Designing an antibody Fv against acetyl-coenzyme A synthetase

The binder covers a surface of loops, flanked by strands and helices, on acetyl-coenzyme A synthetase from Peptococcaceae. Acidic side chains lie there beside nonpolar ones. Every structure and every effect on binding described here comes from a computer model, and none is measured.

The target, possibly one domain of the enzyme: MGVCSLRAVQEEMGLIDGRQRDGIVVDRQFVSYFLIESALLEYPGVIEAGAVSDCVDRQDPAESQVLRIFLSLDDSVKVDFEALQEGVKEYIRRKFGFKGPIIVREREKLPMTRSGKIMRTILKEWS

The starting Fv: VH: QVQLQQPGAELVKPGASVKLSCKASGYNFTRSFMHWVKQRPGRGLEWIGRILPRRGQTAYNEKFKSKATLTVDKPSSTAYMALSSLTSADSAVYYCARLARSFYSSDGYWGQGTTLTVSS VL: QAVVTQESALTTSPGETVTLTCRSSTGAVTTMHAPNWVQEKPDHLFTGLIGGTSNRAPGVPARFSGSLIGDKAALTITGGQTEDEAIYFCALQFGLHFVFGGGTKLTVL

Predicted starting complex, target first:
């Protein structure tokens, strides 16, 4: 069973020896989900952020990446979600140079451990 | 309808600690940052830090990291700021506030402030 | 460390328009700084007027407006009134932090 994965790309880049790291590849540079989430927490209105990605073309994993962003917003945010998501996409593209599709979704709260770490497996299931 | 209720005054001795309270109502307490601000006469306003009540996620002004500790009690919708090792420099009015962080929000509700006097 | 700078004092008259400014030592003020404007009246009465650059808080009179003008955030009071005499603070977001300006004392004569 063939599932699109960045594991081979990351292994060829010398980033890993086995298990895929949690992040995307942009212009042959690794960008961690943690770095993306940290940047999103600086975006006005965002109180929690989670990032995951997949790819859709097993023949071209790095060039077919899709970045999926989940946001929890401050209670005071009264805004058209379409406008907010476009602003967030533009912010991420500018900050990290990612060219692929960016999907932004709102959630009331994000799946986190008691220590406040994103539970990636649950976040991936939301995709 | 948003309200932030603080006690009016606290009198404490140097070297002691104090825990200042801020009871919130009229919004989803767990989905909004609570900010704390210090005001001394002639010194304007200083941002101390913020807390998200959901999991107690904090960020502090470096100046206050060893002085202030922010916590919440979710069932009572109450935010707390503990100040330790008090000196006369800690005598000030302390506010809890919601500061608008969104491009699209107008949130800006402030508590009435607690006047803290540190005196022997 | 970012420094946020405001006029220390301004004088206006009833009916006149006055603009208060807020600048950052790090460069141009943008919407990413989420400018907030807060009014302080006697006895430590703080009222949030403007958040997120231009969004008026509920119940704030329409004569108060916020904007970006050049490299600064601005609070404009159109047709100022005697009760507008107060100290006005701006606050700018830098990353996860806010920094307050020194405040502008507005006198209405």

Numbering runs sequentially along each chain. Binder residues are marked heavy or light, and each candidate is built on and compared with the incumbent, the best design so far.

1. What does heavy Arg54→Pro do? Prediction: affinity decreases sharply, and the incumbent stays. In CDR-H2, the arginine forms a salt bridge with target Glu48, hydrogen-bonds to Ser72 and the Glu108 backbone, and rests against Lys109. The proline candidate has no reliable placement, plausibly because a short, uncharged ring can supply none of those polar links.

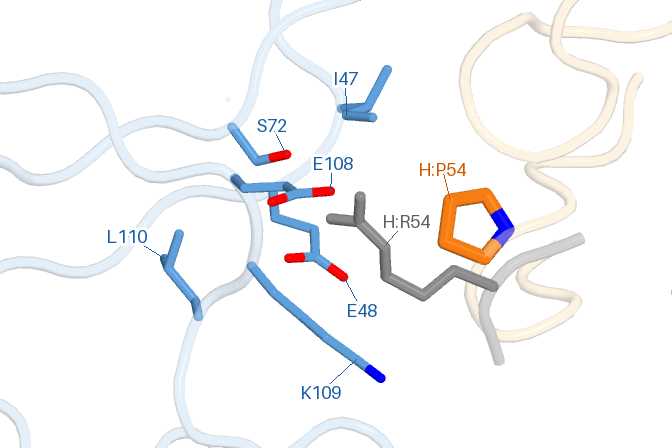
Heavy Arg54→Pro near target Glu48, Ser72, Glu108 and Lys109, with the old side chain gray, the new one orange and target residues blue. Throughout, dashed lines are the polar contacts of just the one model drawn; a bond that most other predictions lack is treated as absent in the text.

2. How does heavy Asn28→Tyr fare in CDR-H1? Prediction: it ranks far worse and is dropped. The asparagine lies against target Asp75, with a hydrogen bond involving the backbone. An aromatic ring may be too bulky here, but the model settles on no binding arrangement that could confirm this.

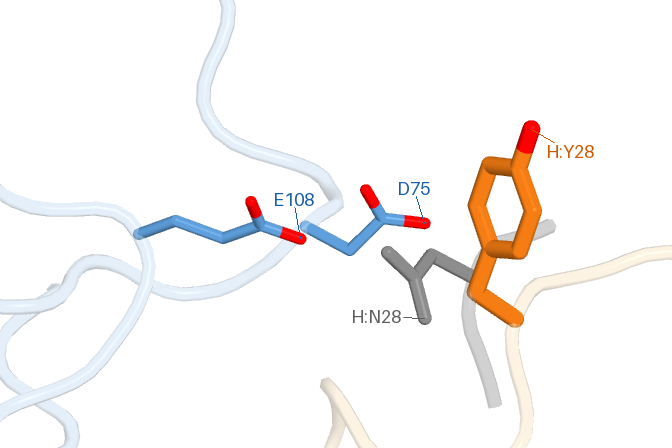
Heavy Asn28→Tyr beside target Asp75 and Glu108.

3. What follows from heavy Ser102→Glu in CDR-H3? Prediction: the modelled interaction gets much weaker, so serine remains. It only grazes target Pro44, Gly45 and Val77. The glutamate candidate cannot be placed with confidence; a charge probably suits these nonpolar neighbours poorly.

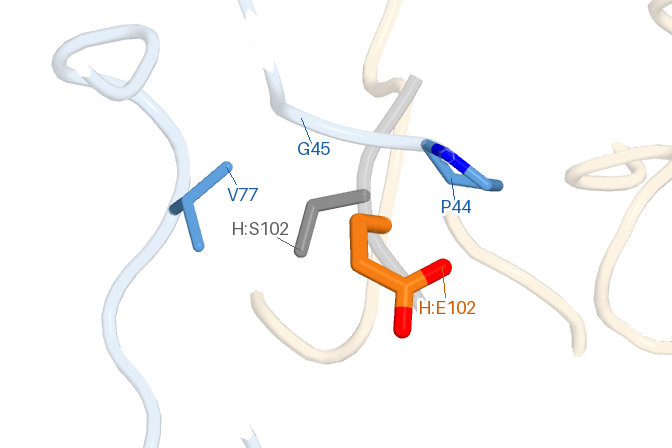
Heavy Ser102→Glu near target Pro44, Gly45 and Val77.

4. What about heavy Leu52→Asn/Gln57→Thr, both in CDR-H2? Prediction: the pair is very harmful and is discarded. The leucine sits against target Ile47, while the glutamine just brushes Glu48. Losing a hydrophobic contact could matter, but no dependable complex emerges, and the two mutations cannot be judged separately.

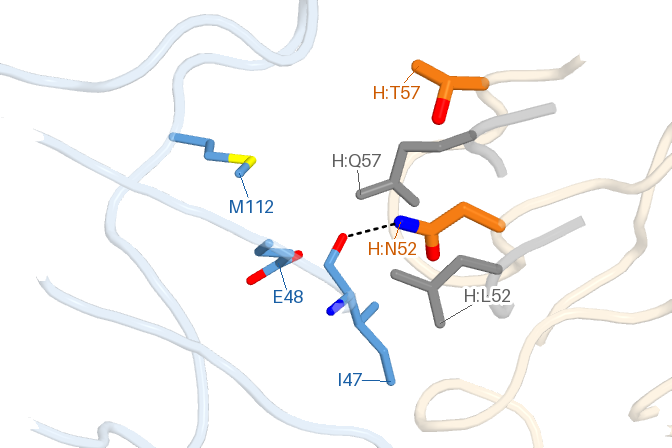
Heavy Leu52→Asn/Gln57→Thr with target Ile47, Glu48 and Met112.

5. Where does light Leu96→Arg lead? Prediction: affinity decreases, and the incumbent holds. This CDR-L3 leucine touches target Leu41 and Glu42 in a helix. Arginine keeps only the Leu41 contact and forms no salt bridge, so its charge seems to go unrewarded. Elsewhere, heavy Tyr104 gains contact with target Ala83, and heavy Ser105 leaves target Ser76.

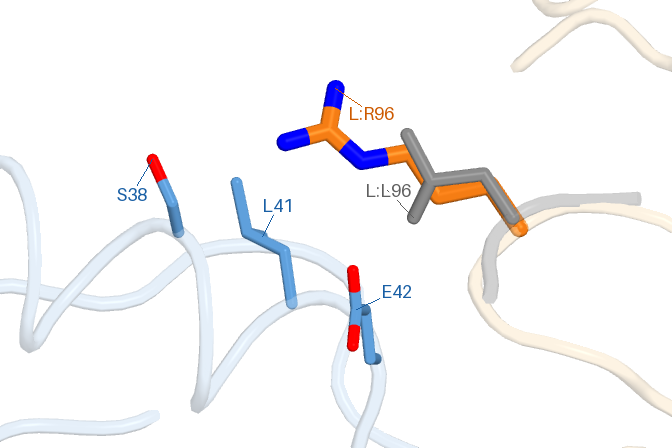
Light Leu96→Arg beside target Ser38, Leu41 and Glu42.

6. What happens with heavy Arg101→Asn in CDR-H3? Prediction: it boosts binding and becomes the incumbent. Arginine hydrogen-bonds to the backbone of target Leu41 and Val46. Asparagine gives up both bonds but keeps the main-chain bond to Gly45, while light Gln93 loses its bond to the target Glu42 backbone. These losses do not explain the gain; perhaps the smaller residue fits more easily.

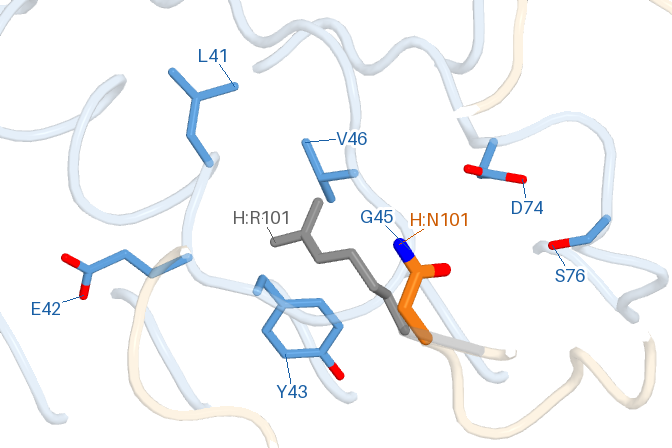
Heavy Arg101→Asn among target Leu41, Gly45, Val46 and Asp74.

7. What does an added methyl do in heavy Ser32→Thr? Prediction: the candidate ranks worse and is set aside. The CDR-H1 serine hydrogen-bonds to target Asp74, whereas threonine only skims Asp74 and Asp75. Heavy Asn101 picks up a bond to Asp74, but heavy Asn28, heavy Arg54 and light Leu96 each lose a contact. The branched side chain may nudge the loop out of position.

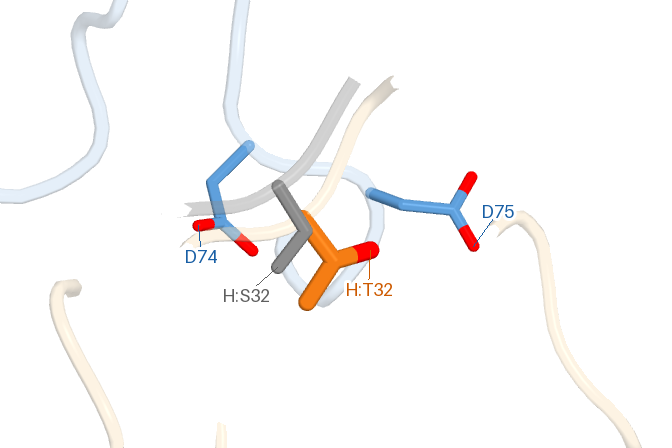
Heavy Ser32→Thr next to target Asp74 and Asp75.

8. How does heavy Arg31→His compare, also in CDR-H1? Prediction: it greatly diminishes binding, so arginine stays. That residue forms a salt bridge with target Glu106, bonds to the backbone of Leu73 and Asp75, and lies against Asp75 and Glu108. Histidine yields no trustworthy pose, and probably lacks the reach and charge this acidic patch favors.

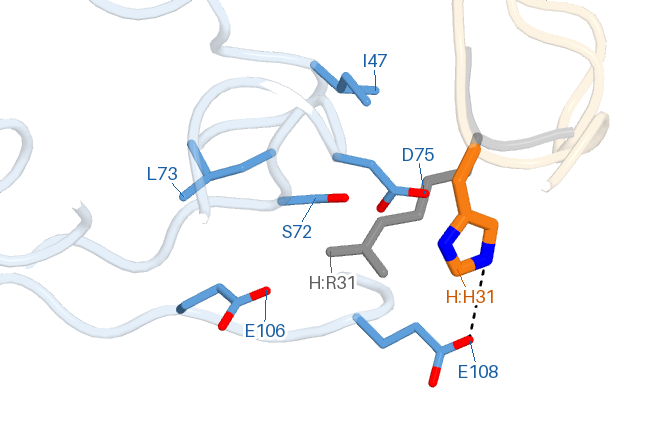
Heavy Arg31→His near target Leu73, Asp75, Glu106 and Glu108.

9. What comes of light Gly95→Asp in CDR-L3? Prediction: affinity decreases steeply, and the mutation is rejected. Glycine scarcely meets target Glu42, but aspartate presses against it, bringing two negative charges together. Repulsion is the likely cost, despite a new salt bridge between heavy Arg54 and target Glu108.

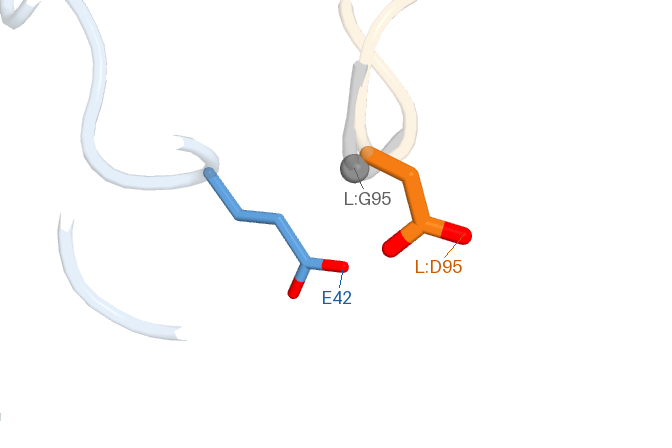
Light Gly95→Asp beside target Glu42.

10. And light Ala34→Val in CDR-L1? Prediction: it is helpful and is carried forward. Both residues contact target Pro44, and the larger valine may cover its nonpolar ring more fully. Other changes are mixed: heavy Gln57 gains a hydrogen bond to target Glu48, heavy Asn28 and Phe33 lose theirs to target Asp75 and Asp74, and heavy Tyr104 leaves target Leu84.

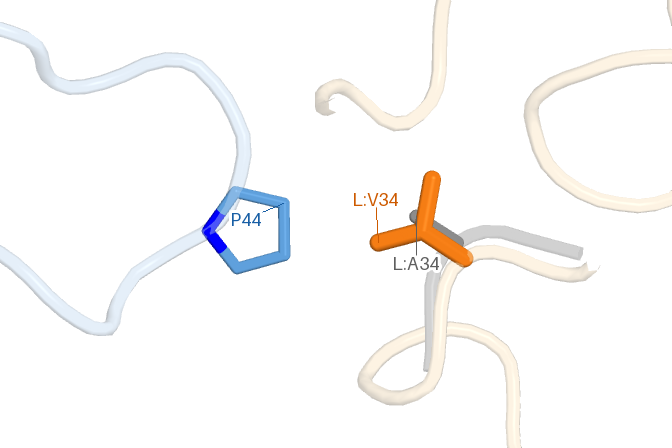
Light Ala34→Val against target Pro44.

11. What is the effect of heavy Tyr104→Arg in CDR-H3? Prediction: it is harmless but brings no clear gain, so the incumbent keeps tyrosine. Contact shifts from target Val79 to Lys78, and heavy Arg31 regains its salt bridge with target Glu106. Such different side chains ranking alike suggests that little depends on this position.

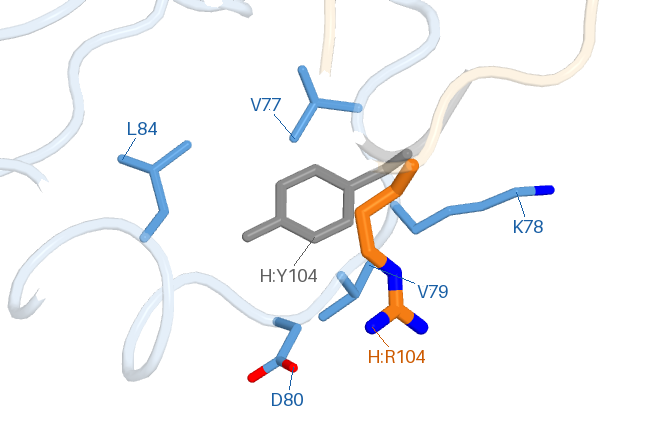
Heavy Tyr104→Arg near target Lys78, Val79 and Leu84.

12. How do heavy Ser102→Trp/light Gln93→Met perform together? Prediction: the modelled interaction gets stronger, and both join the incumbent. Where serine made only glancing contacts, tryptophan settles against target Pro44, Gly45, Val77 and Leu84. In CDR-L3, methionine trades glutamine's faint touch on target Glu42 for contact with Pro44. Heavy Asn101 also comes against target Asp74. Better hydrophobic coverage is a reasonable explanation, though neither mutation can be credited alone.

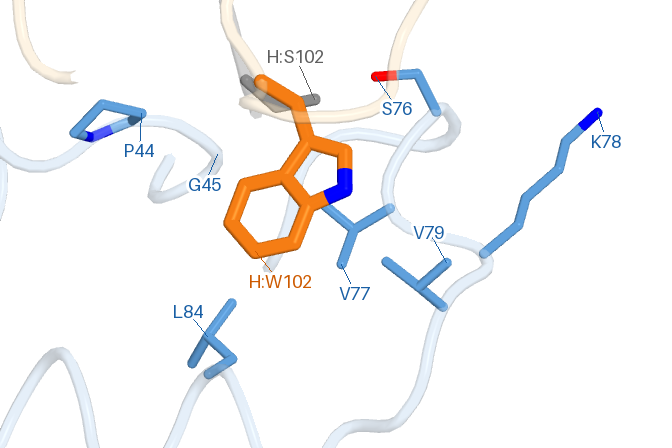
Heavy Ser102→Trp among target Pro44, Gly45, Val77 and Leu84.

13. What results from heavy Arg31→His/Arg54→Tyr? Prediction: the candidate ranks much worse and is not kept. In the incumbent, heavy Arg31 bonds to the backbone of target Leu73 and Asp75, and heavy Arg54 links target Glu48, Ser72 and Glu108. The model finds no convincing fit for the replacements. Histidine was already very damaging alone, so tyrosine's share is unknown.

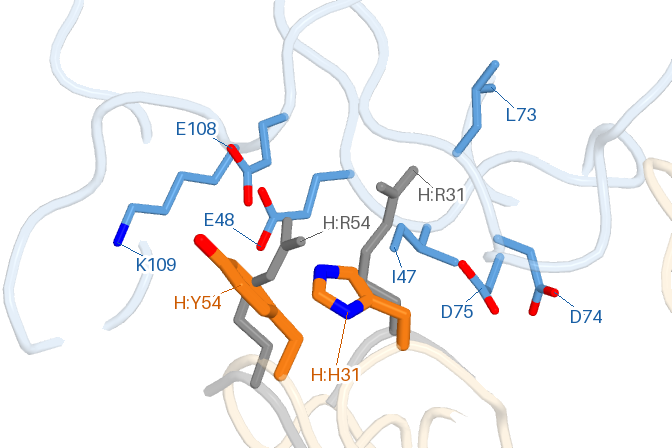
Heavy Arg31→His/Arg54→Tyr, overlaid on the incumbent's pose, near target Glu48, Leu73, Asp75 and Glu108.

14. What does heavy Leu52→Gln change? Prediction: it diminishes binding, and leucine is retained. Glutamine still reaches target Ile47, but an amide is presumably a poorer partner for that hydrocarbon side chain. Heavy Arg54 also loses its salt bridge with target Glu48, and heavy Asn28 its contact with target Asp75. Heavy Asp107 is no longer close to the like-charged target Asp74, which evidently does not compensate.

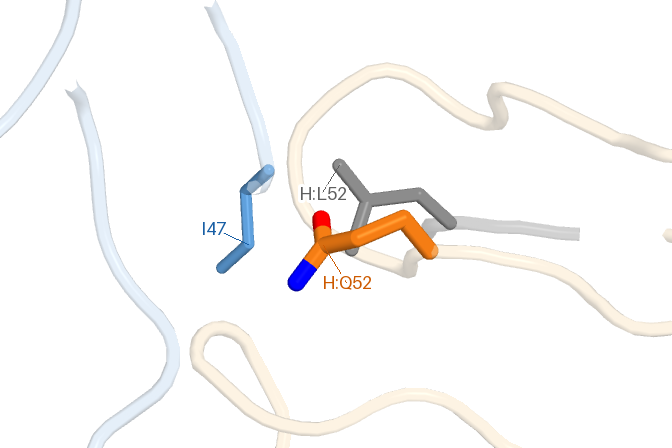
Heavy Leu52→Gln against target Ile47.

15. How does heavy Arg54→Lys/Asn101→His turn out? Prediction: affinity decreases greatly, leaving the incumbent in place. Lysine keeps the charge but lacks the branched guanidinium with which arginine can bond to target Glu48, Ser72 and Glu108 at once. Histidine may crowd the spot where asparagine meets target Gly45 and Asp74. With no secure pose, either mutation or both could be responsible.

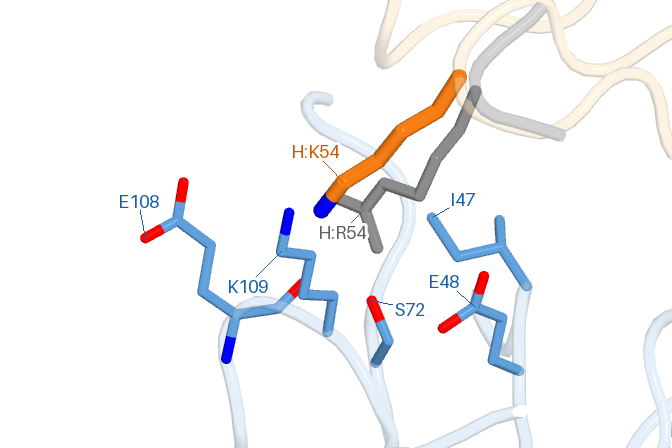
Heavy Arg54→Lys, overlaid on the incumbent's pose, near target Glu48, Ser72, Glu108 and Lys109.

The best design overall is candidate 12, carrying heavy Arg101→Asn/Ser102→Trp and light Ala34→Val/Gln93→Met. It ranks far better than the start, and its interface is modelled with confidence.

Its sequence: VH: QVQLQQPGAELVKPGASVKLSCKASGYNFTRSFMHWVKQRPGRGLEWIGRILPRRGQTAYNEKFKSKATLTVDKPSSTAYMALSSLTSADSAVYYCARLANWFYSSDGYWGQGTTLTVSS VL: QAVVTQESALTTSPGETVTLTCRSSTGAVTTMHVPNWVQEKPDHLFTGLIGGTSNRAPGVPARFSGSLIGDKAALTITGGQTEDEAIYFCALMFGLHFVFGGGTKLTVL

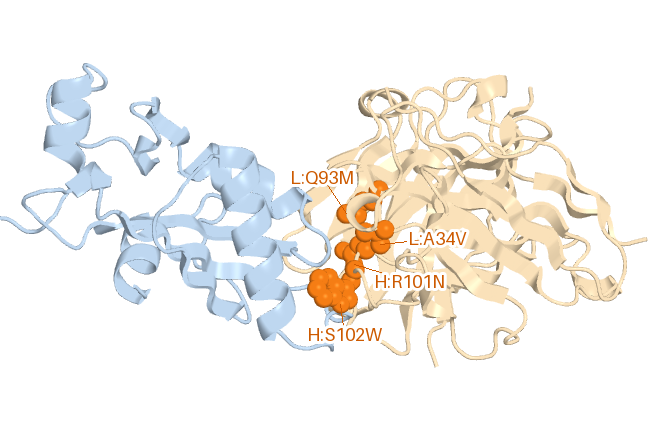
The whole final complex, with the target pale blue, the binder pale orange and side chains that differ from the start as orange spheres.

What does this target want from a binder? The predictions favor hydrophobic side chains around target Pro44, supplied by heavy Trp102 and Phe103 and light Met32, Val34 and Met93. They also favor leucine at heavy 52 against target Ile47, and at light 96 against target Leu41. Along the acidic stretches, they favor arginine at heavy 31 and 54, where it can bond to target backbone as well as carboxylates. Compact polar residues suit heavy 28, 32 and 101, as asparagine, serine and asparagine respectively, while heavy 104 accepts either tyrosine or arginine.

The predictions argue against acidic residues at light 95 and heavy 102, a polar residue at heavy 52, and extra bulk at heavy 28 or 32. Nor do they favor arginine merely because an acid is nearby: leucine does better at light 96, and asparagine at heavy 101.